# Mutations in a nanobody directed at a Phytophthora RxLR effector

The target is an RxLR effector protein from Phytophthora.

Target sequence: MKYWVSLKKSDKYVMEKLGLQGLQGQALRTHPKYKTLEKFWYKRESSELDDWFNEGLTLYGAWTRLKLDKVPSAQVMKTNEYKIYVHYVKKYDSMVYNFKNGIWQPPIEFGGTDAEIFAKVQVWAAANRPRWYVKEMLELDGLSKSELVANKFYKKFLDLTGKKP

Starting nanobody, numbered sequentially along the chain: QVQLVESGGGLVQAGGSLRLSCAASGFTISNYINHWYRQAPGKEREWVAAIYAGGGRTHYADSVKGRFTISRDNAKNTVYLQMNSLKPEDTAVYYCNVIRFPTMEDFEEYWGQGTQVTVSS

Co-folded model of the target and the binder:
């Protein structure tokens, strides 16, 4: 499995090497090697997200590439594409955070739609990101406490984390 | 074996234009994020512009937005900075930089030697 991602091996090839060929549904998911297949999928996804970052794809750019803008709001969080988006947000946030004191930072865009922005807020809350990071990502630097709590995205972050403004 | 060579600097009057080039050898420049930085005497180096890997998405520092354009010619393995409406405050050594994140936990980075741009009043 070490080189299957870098050699761009297909799902069919990997499944055959793992003895999973022809398995579907519960038979596939209960097989002892299924965890290895899941690791392969995750590593391949992570490699693709690294490429997205080097291409300069923003978080809203990823949302639209995954066509999440075309999914009804009630269903968006249930899709596999949403899980991929969350994975990219986590990787992107780590890069912005790691380069905060550098001369250059990855591009920061406020966002495209309320749904996408709230998705990011949920990721930041779950990761316990500091208030300064969330303020920067939401373009809220220099606002008073009353202005911050009036902002629906920042208020949601505070509600989710219990942090003071 | 990896090398970045800047060229195109020089003396220009305010309001004029210059085009800087950054030629890469030993690697494929379109696989990297390409930056221009500049450093004026007695000041810290500052970021100017970026062109990203692949499709060539671009970003600019506010101080140059609308006046400078970064571009890439993949066939020549070269990045350019077109500088228009130059001001005396644009006077600096301009550096080409490339960086790539093979994983987002690691990076490969190279710098050029710099080219002087001087804008007279």
């Amino acid at each position: 499995m070490k080189y299957w991602v870098s050699l761009k091996k297909s799902d069919k090839y990997v499944m055959e090497k793992l003895g999973l060929q022809g398995l579907q549904g519960q038979a596939l998911r209960t097989h002892p090697k299924y965890k290895t297949l899941e690791k392969f999928w995750y590593k391949r996804e992570s490699s693709e997200l690294d490429d997205w970052f080097n291409e300069g794809l923003t978080l809203y750019g990823a949302w639209t590439r995954l066509k999440l803008d075309k999914v009804p709001s009630a269903q968006v969080m249930k899709t596999n594409e949403y899980k991929i988006y969350v994975h990219y947000v986590k990787k992107y946030d780590s890069m912005v955070y790691n380069f905060k004191n550098g001369i250059w930072q990855p591009p920061i865009e406020f966002g495209g739609t309320d749904a996408e922005i709230f998705a990011k807020v949920q990721v930041w809350a779950a990761a316990n990101r500091p208030r300064w990071y969330v303020k920067e990502m939401l373009e809220l630097d220099g606002l008073s406490k009353s202005e911050l709590v009036a902002n629906k995205f920042y208020k949601k972050f505070l509600d989710l984390t219990g942090k003071k403004p | 074996q990896v090398q970045l060579v800047e060229s195109g600097g020089g003396l220009v009057q305010a309001g004029g234009s210059l085009r800087l080039s950054c030629a890469a050898s030993g690697f494929t420049i379109s696989n990297y994020i390409n930056h221009w930085y500049r450093q004026a005497p007695g000041k810290e180096r500052e970021w100017v512009a970026a062109i990203y890997a692949g499709g060539g998405r671009t970003h600019y520092a506010d101080s140059v937005k609308g006046r400078f354009t970064i571009s890439r010619d993949n066939a020549k393995n070269t990045v350019y900075l077109q500088m228009n409406s130059l001001k005396p405050e644009d006077t600096a050594v301009y550096y080409c930089n490339v960086i790539r994140f093979p994983t987002m936990e690691d990076f490969e980075e190279y710098w050029g030697q710099g080219t002087q741009v001087t804008v007279s009043s």

All structures and binding effects described here are computed predictions, not measurements.

## F to I at position 101

Bearing the mutation F to I at position 101, the binder is predicted to bind far less strongly than the starting design. The original F101, in CDR3, rests against the target's F53, M95 and F99, and its backbone hydrogen-bonds to the target's N54. With isoleucine, no reliable complex emerges. A short, branched side chain probably cannot cover this nonpolar patch as a flat ring does.

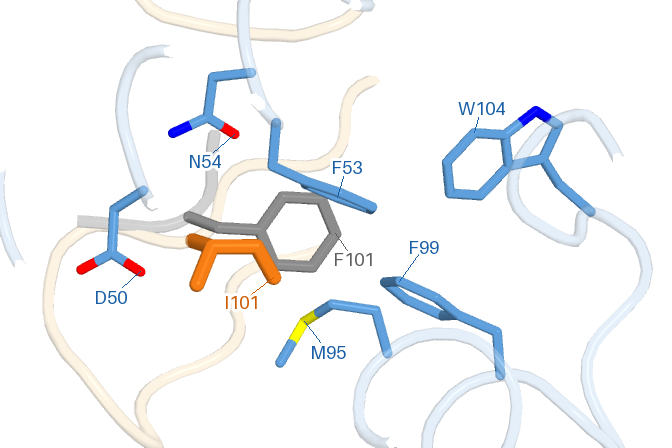
F to I at position 101 near target F53, N54, M95 and F99, with the old side chain gray, the new one orange and target residues blue. Only one of the repeated predictions is pictured each time, with dashes for its possible hydrogen bonds; some don't hold up in repeat predictions, and the text doesn't count them.

## F to A at position 101

Changing F to A at position 101 renders the binder much weaker in the prediction. Alanine leaves only a methyl group to face the target's F53, M95 and F99, and again the binder finds no convincing placement. The backbone could still form its hydrogen bond in principle, so the loss points to the side chain.

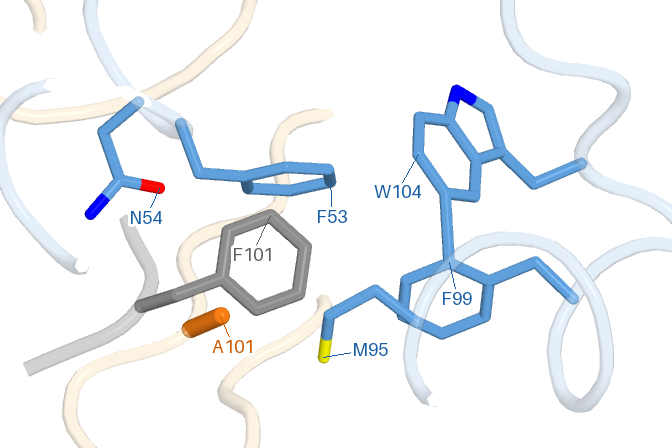
F to A at position 101, with target F53, N54, M95 and F99.

## F to L at position 101

The mutation F to L at position 101 is expected to weaken the complex. Leucine keeps the backbone bond to target N54 and the packing against F53 and M95, but trades F99 for D50. Elsewhere, binder I33, I99 and F107 pick up target F53, W104 and F99 respectively, while binder M104 loses M95. Leucine appears to imitate the ring better than isoleucine or alanine, though incompletely, and the binder keeps F101.

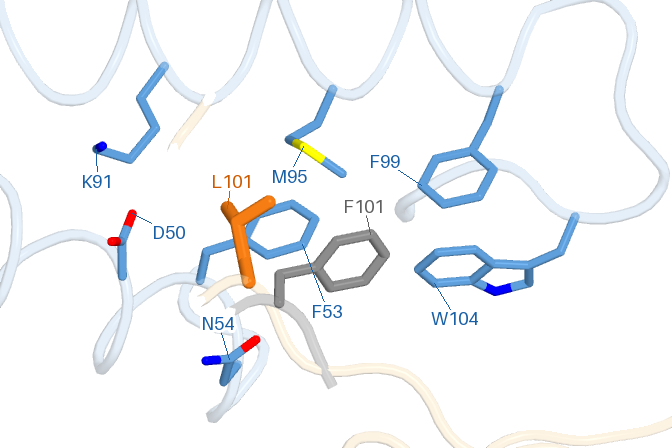
F to L at position 101, with target D50, F53, N54, M95 and F99.

## Y to D at position 52 and R to V at position 100

With Y to D at position 52 and R to V at position 100, predicted binding is far looser. The binder's Y52, in CDR2, lies across target N54, E55, G56, W104 and P107, whereas its R100, in CDR3, only grazes N54. The mutant has no dependable binding mode. Replacing a broad ring with a negative charge near E55 is a plausible cause, but the two mutations cannot be separated, and neither is kept.

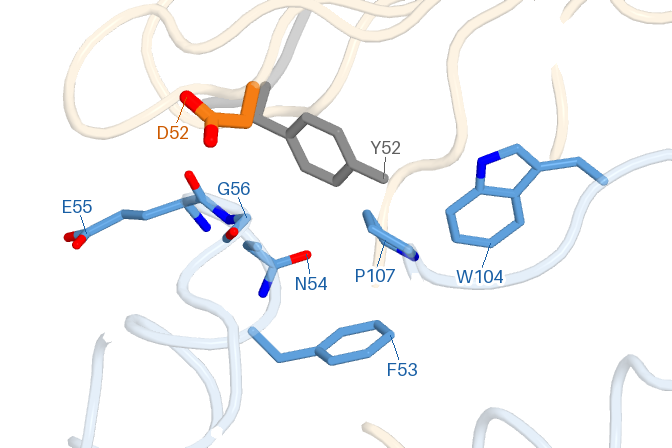
Y to D at position 52, with the mutant laid onto the earlier design's pose beside target N54, E55, G56, W104 and P107.

## A to S at position 53

The modeled complex suggests that A to S at position 53 loosens binding. The binder's A53, in CDR2, nestles against target N54 and shares a backbone-to-backbone hydrogen bond with it. Serine preserves that bond and replaces the packing with another bond to the N54 backbone. Binder H35 also gains a hydrogen bond to target W104, while binder W47 loses touch with it. The new bonds may not repay the cost of taking polar groups out of water, and alanine stays.

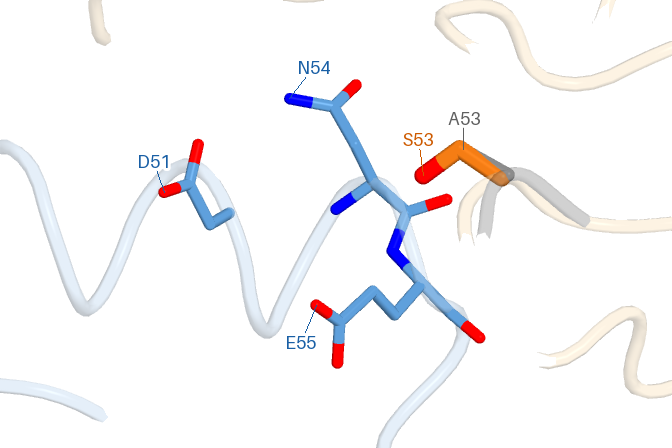
A to S at position 53, with target D51, N54 and E55.

## H to Y at position 59

Bearing H to Y at position 59, the binder is predicted to bind more strongly. Histidine at this CDR2 position touches only the target's P107. Tyrosine keeps that contact and adds a hydrogen bond to the backbone of target G56. Aromatic rings sit well against proline, and the longer side chain seems to place its hydroxyl within reach of the glycine's backbone. This mutant becomes the best design so far.

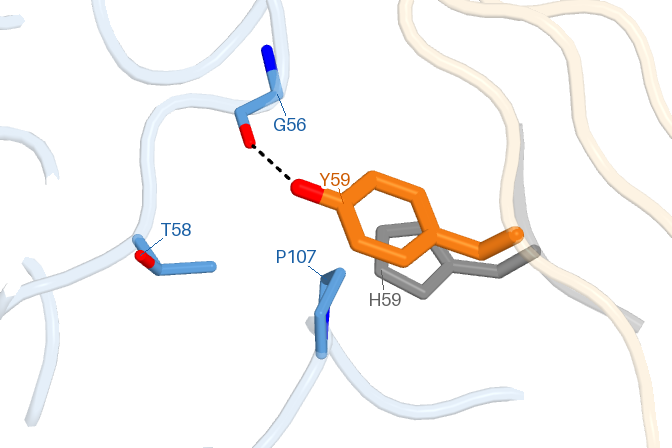
H to Y at position 59, with target G56, T58 and P107.

## F to Y at position 107

Changing F to Y at position 107 leaves the binder's predicted strength about the same as that of the best design so far. Neither ring at this CDR3 position makes lasting contact with the target, so the added hydroxyl presumably has little to act on. The mutation is not carried forward.

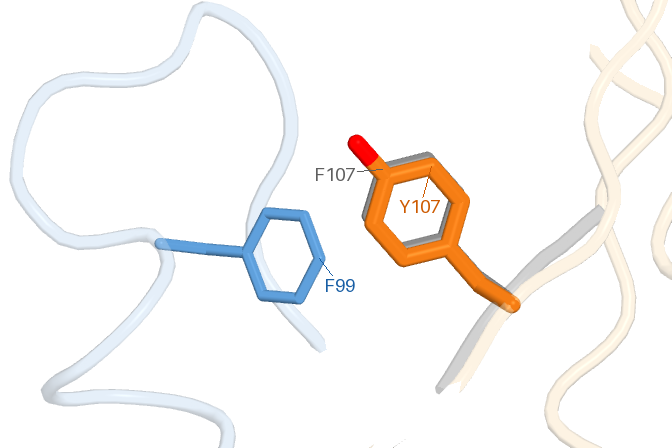
F to Y at position 107, with target F99.

## I to M at position 99 and R to Y at position 100

Together, I to M at position 99 and R to Y at position 100 are expected to strengthen the complex. In CDR3, I99 has no stable partner and R100 merely brushes target N54. Now the binder's M99 reaches target W104, its Y100 settles against N54, and its F107 meets target F99. Flexible methionine can mold itself to a tryptophan ring, and tyrosine offers asparagine a broad face. Either or both may account for the gain, and both enter the best design so far.

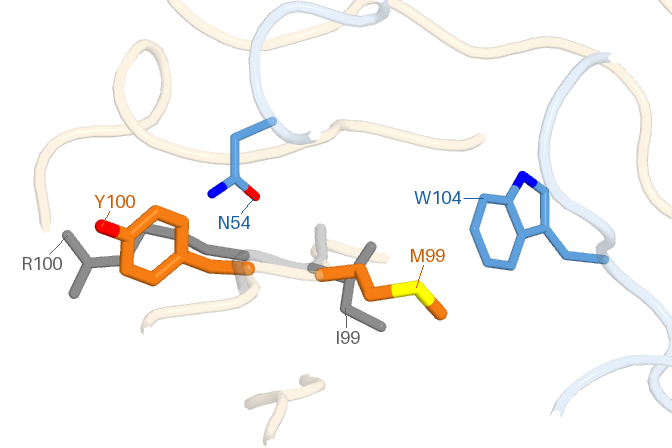
I to M at position 99 and R to Y at position 100, with target N54 and W104.

## H to N at position 35

With H to N at position 35, the binder is predicted to hold the target more tightly. H35, in CDR1, presses on target W104, which the smaller asparagine scarcely reaches. The binder's framework residues Y37 and W47 also lose W104, and the backbone of binder M104 loses its hydrogen bond to target D50. These losses do not explain the improvement, although the tryptophan may benefit from extra room. N35 joins the best design so far.

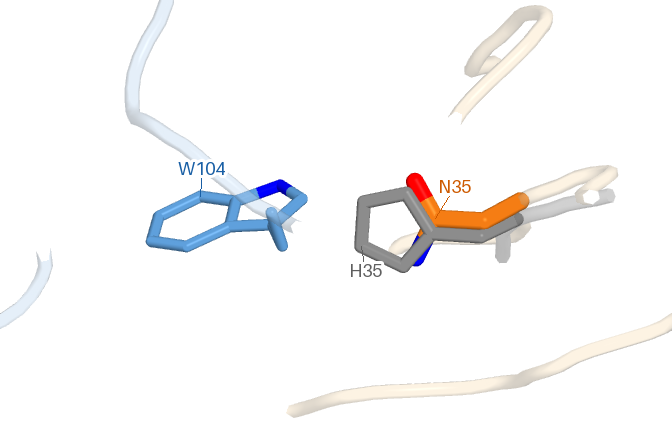
H to N at position 35, with target W104.

## Y to L at position 59

Modeling suggests that Y to L at position 59 greatly loosens binding relative to the best design so far. The binder's Y59 now lies against target G56, T58 and P107 while hydrogen-bonding to the G56 backbone. Leucine has neither ring nor hydroxyl, and the mutant yields no trustworthy complex. Nonpolar bulk alone appears insufficient here, so tyrosine remains.

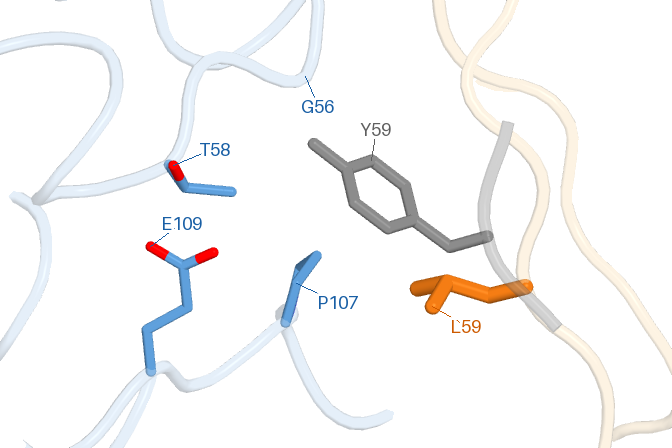
Y to L at position 59, with target G56, T58 and P107.

## I to V at position 29 and F to R at position 107

Bearing I to V at position 29 and F to R at position 107, the binder has essentially unchanged predicted strength. Position 29, in CDR1, makes no persistent target contact with either side chain. At binder position 107, arginine leans on target F99 as phenylalanine does, perhaps through its long carbon chain or flat tip. Both sites seem tolerant, but neither mutation is adopted.

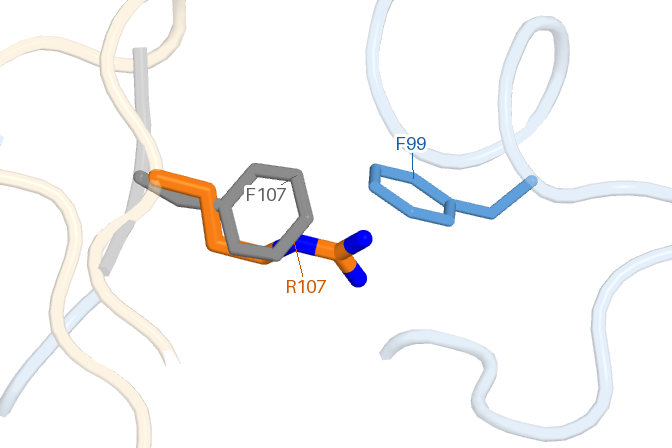
F to R at position 107, with target F99.

## Y to T at position 52

Changing Y to T at position 52 renders the binder far weaker in the prediction. In the best design so far, Y52 spans target E55, G56 and P107. Threonine retains a hydroxyl but is probably too short to bridge these residues, and no credible bound arrangement is found. The mutation is dropped.

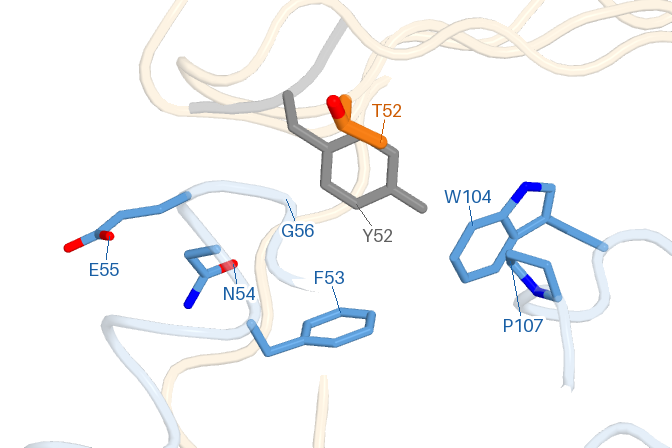
Y to T at position 52, with target E55, G56 and P107.

## Y to H at position 59 and M to I at position 99

The pair Y to H at position 59 and M to I at position 99 is expected to weaken the complex severely. Both restore starting residues. Binder H59 keeps only target P107, giving up T58 and both the packing and the hydrogen bond at G56. Binder I99 still touches target W104, as methionine does, while framework R45 loses target I103. The visible damage centers on position 59, though this mutant alone cannot apportion the effect. Neither reversion is kept.

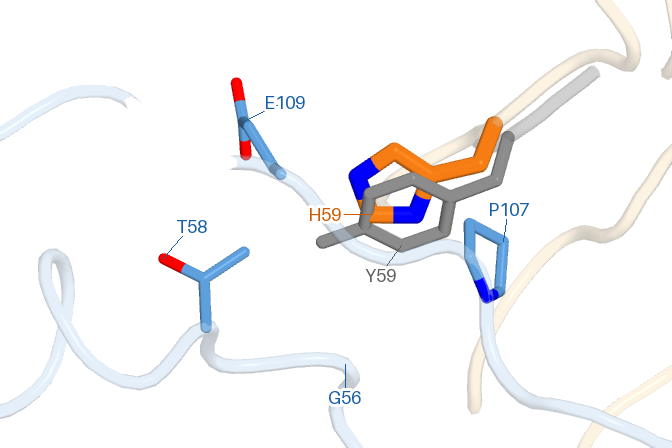
Y to H at position 59, with target G56, T58 and P107.

## Y to L at position 52

With Y to L at position 52, predicted binding is again far looser, and the binder's placement is uncertain. Leucine is larger and greasier than threonine, yet it too fails to replace tyrosine against target E55, G56 and P107. The site likely needs the reach and flat shape of the ring, so Y52 stays.

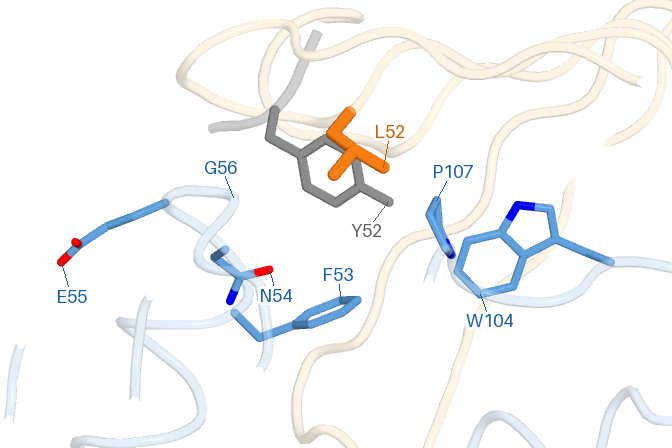
Y to L at position 52, with target E55, G56 and P107.

## R to T at position 57 and F to W at position 107

The modeled complex suggests that R to T at position 57, combined with F to W at position 107, loosens binding. The binder's R57, in CDR2, hydrogen-bonds to the backbone of target E55 and lies along G56 and L57, despite the nearby positive charge of target R65. Threonine keeps the bond and removes the like-charge pairing, but forfeits the packing. Binder W107 still meets target F99, and binder M104 regains its backbone bond to D50. The lost packing may outweigh the electrostatic relief, although the bulkier tryptophan could also be responsible. Both mutations are discarded.

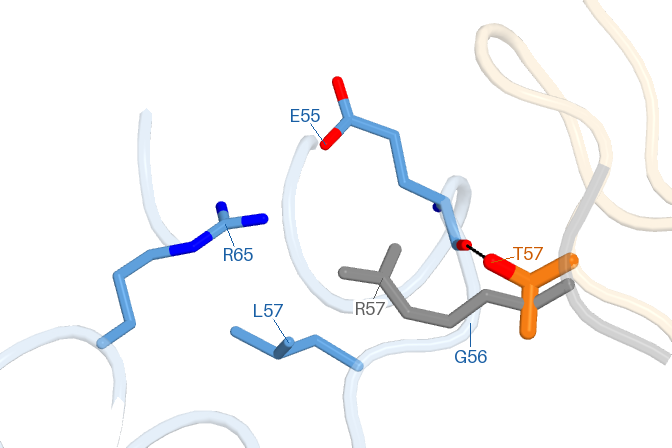
R to T at position 57, with target E55, G56, L57 and R65.

## F to Y at position 101

Bearing F to Y at position 101, the binder is predicted to bind far less strongly. In the best design so far, F101 contacts target F53, M95, F99 and W104. Tyrosine keeps all but W104 and preserves the backbone bond to N54. So small a change in contacts hardly explains so large a drop. The hydroxyl may crowd this nonpolar site or be buried without a partner, and phenylalanine is retained.

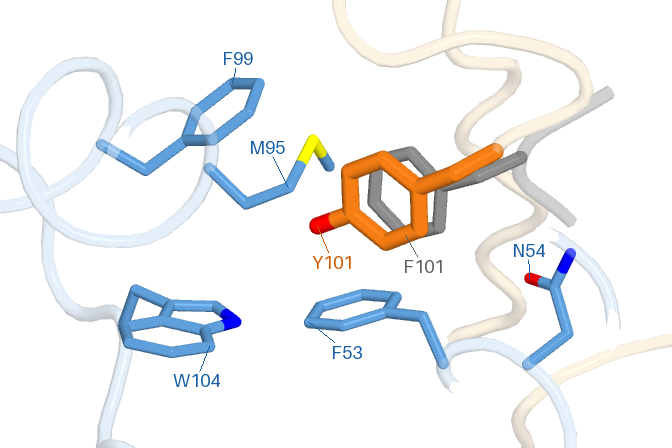
F to Y at position 101, with target F53, N54, M95, F99 and W104.

## Y to H at position 59

On its own, Y to H at position 59 renders the binder much weaker in the prediction. Histidine again holds only target P107, losing G56, T58 and the hydrogen bond, and the return of binder M104's backbone bond to target D50 does not compensate. This mutation is therefore sufficient for a large predicted loss even with M99 in place. The binder keeps Y59.

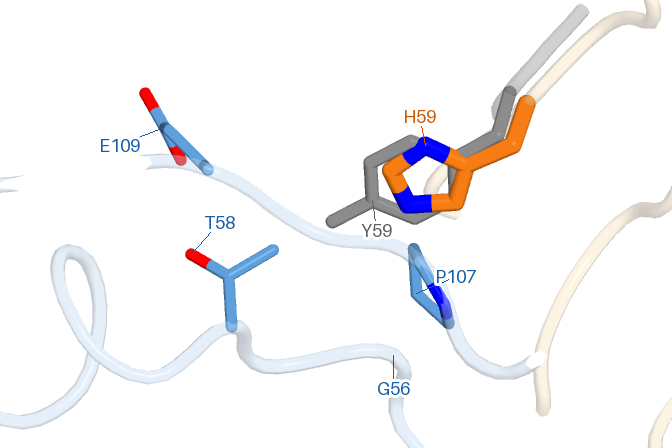
Y to H at position 59, with target G56, T58 and P107.

## What the target wants from a binder

The best design overall carries H to N at position 35, H to Y at position 59, I to M at position 99 and R to Y at position 100. It is predicted to bind far more strongly than the starting nanobody, with a confidently modeled interface.

Final sequence: QVQLVESGGGLVQAGGSLRLSCAASGFTISNYINNWYRQAPGKEREWVAAIYAGGGRTYYADSVKGRFTISRDNAKNTVYLQMNSLKPEDTAVYYCNVMYFPTMEDFEEYWGQGTQVTVSS

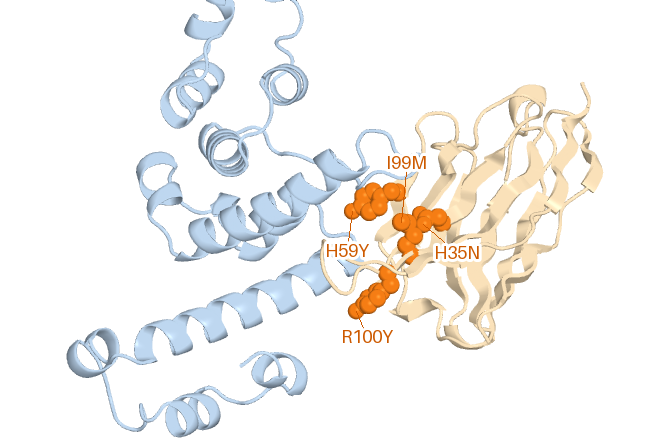
The whole final complex, with the target pale blue, the binder pale orange and the side chains that differ from the start as orange spheres.

The predictions favor three aromatic anchors on the binder. Position 101 calls for phenylalanine against target F53, M95, F99 and W104, with smaller aliphatic residues and tyrosine all faring worse. Position 52 favors tyrosine across target E55, G56 and P107, where threonine and leucine fall short. Position 59 favors a tyrosine that both packs on target P107 and hydrogen-bonds to the G56 backbone, which histidine and leucine do not reproduce.

Around these anchors, the models prefer alanine to serine at binder position 53 and asparagine to histidine at 35. They favor M99 and Y100 as a pair, facing target W104 and N54, and support keeping R57, although it is only tested alongside another mutation. Binder positions 29 and 107 appear more permissive. The predictions argue against shrinking the anchors or adding a hydroxyl at 53 or 101, and they show that an extra hydrogen bond need not mean tighter modeled binding.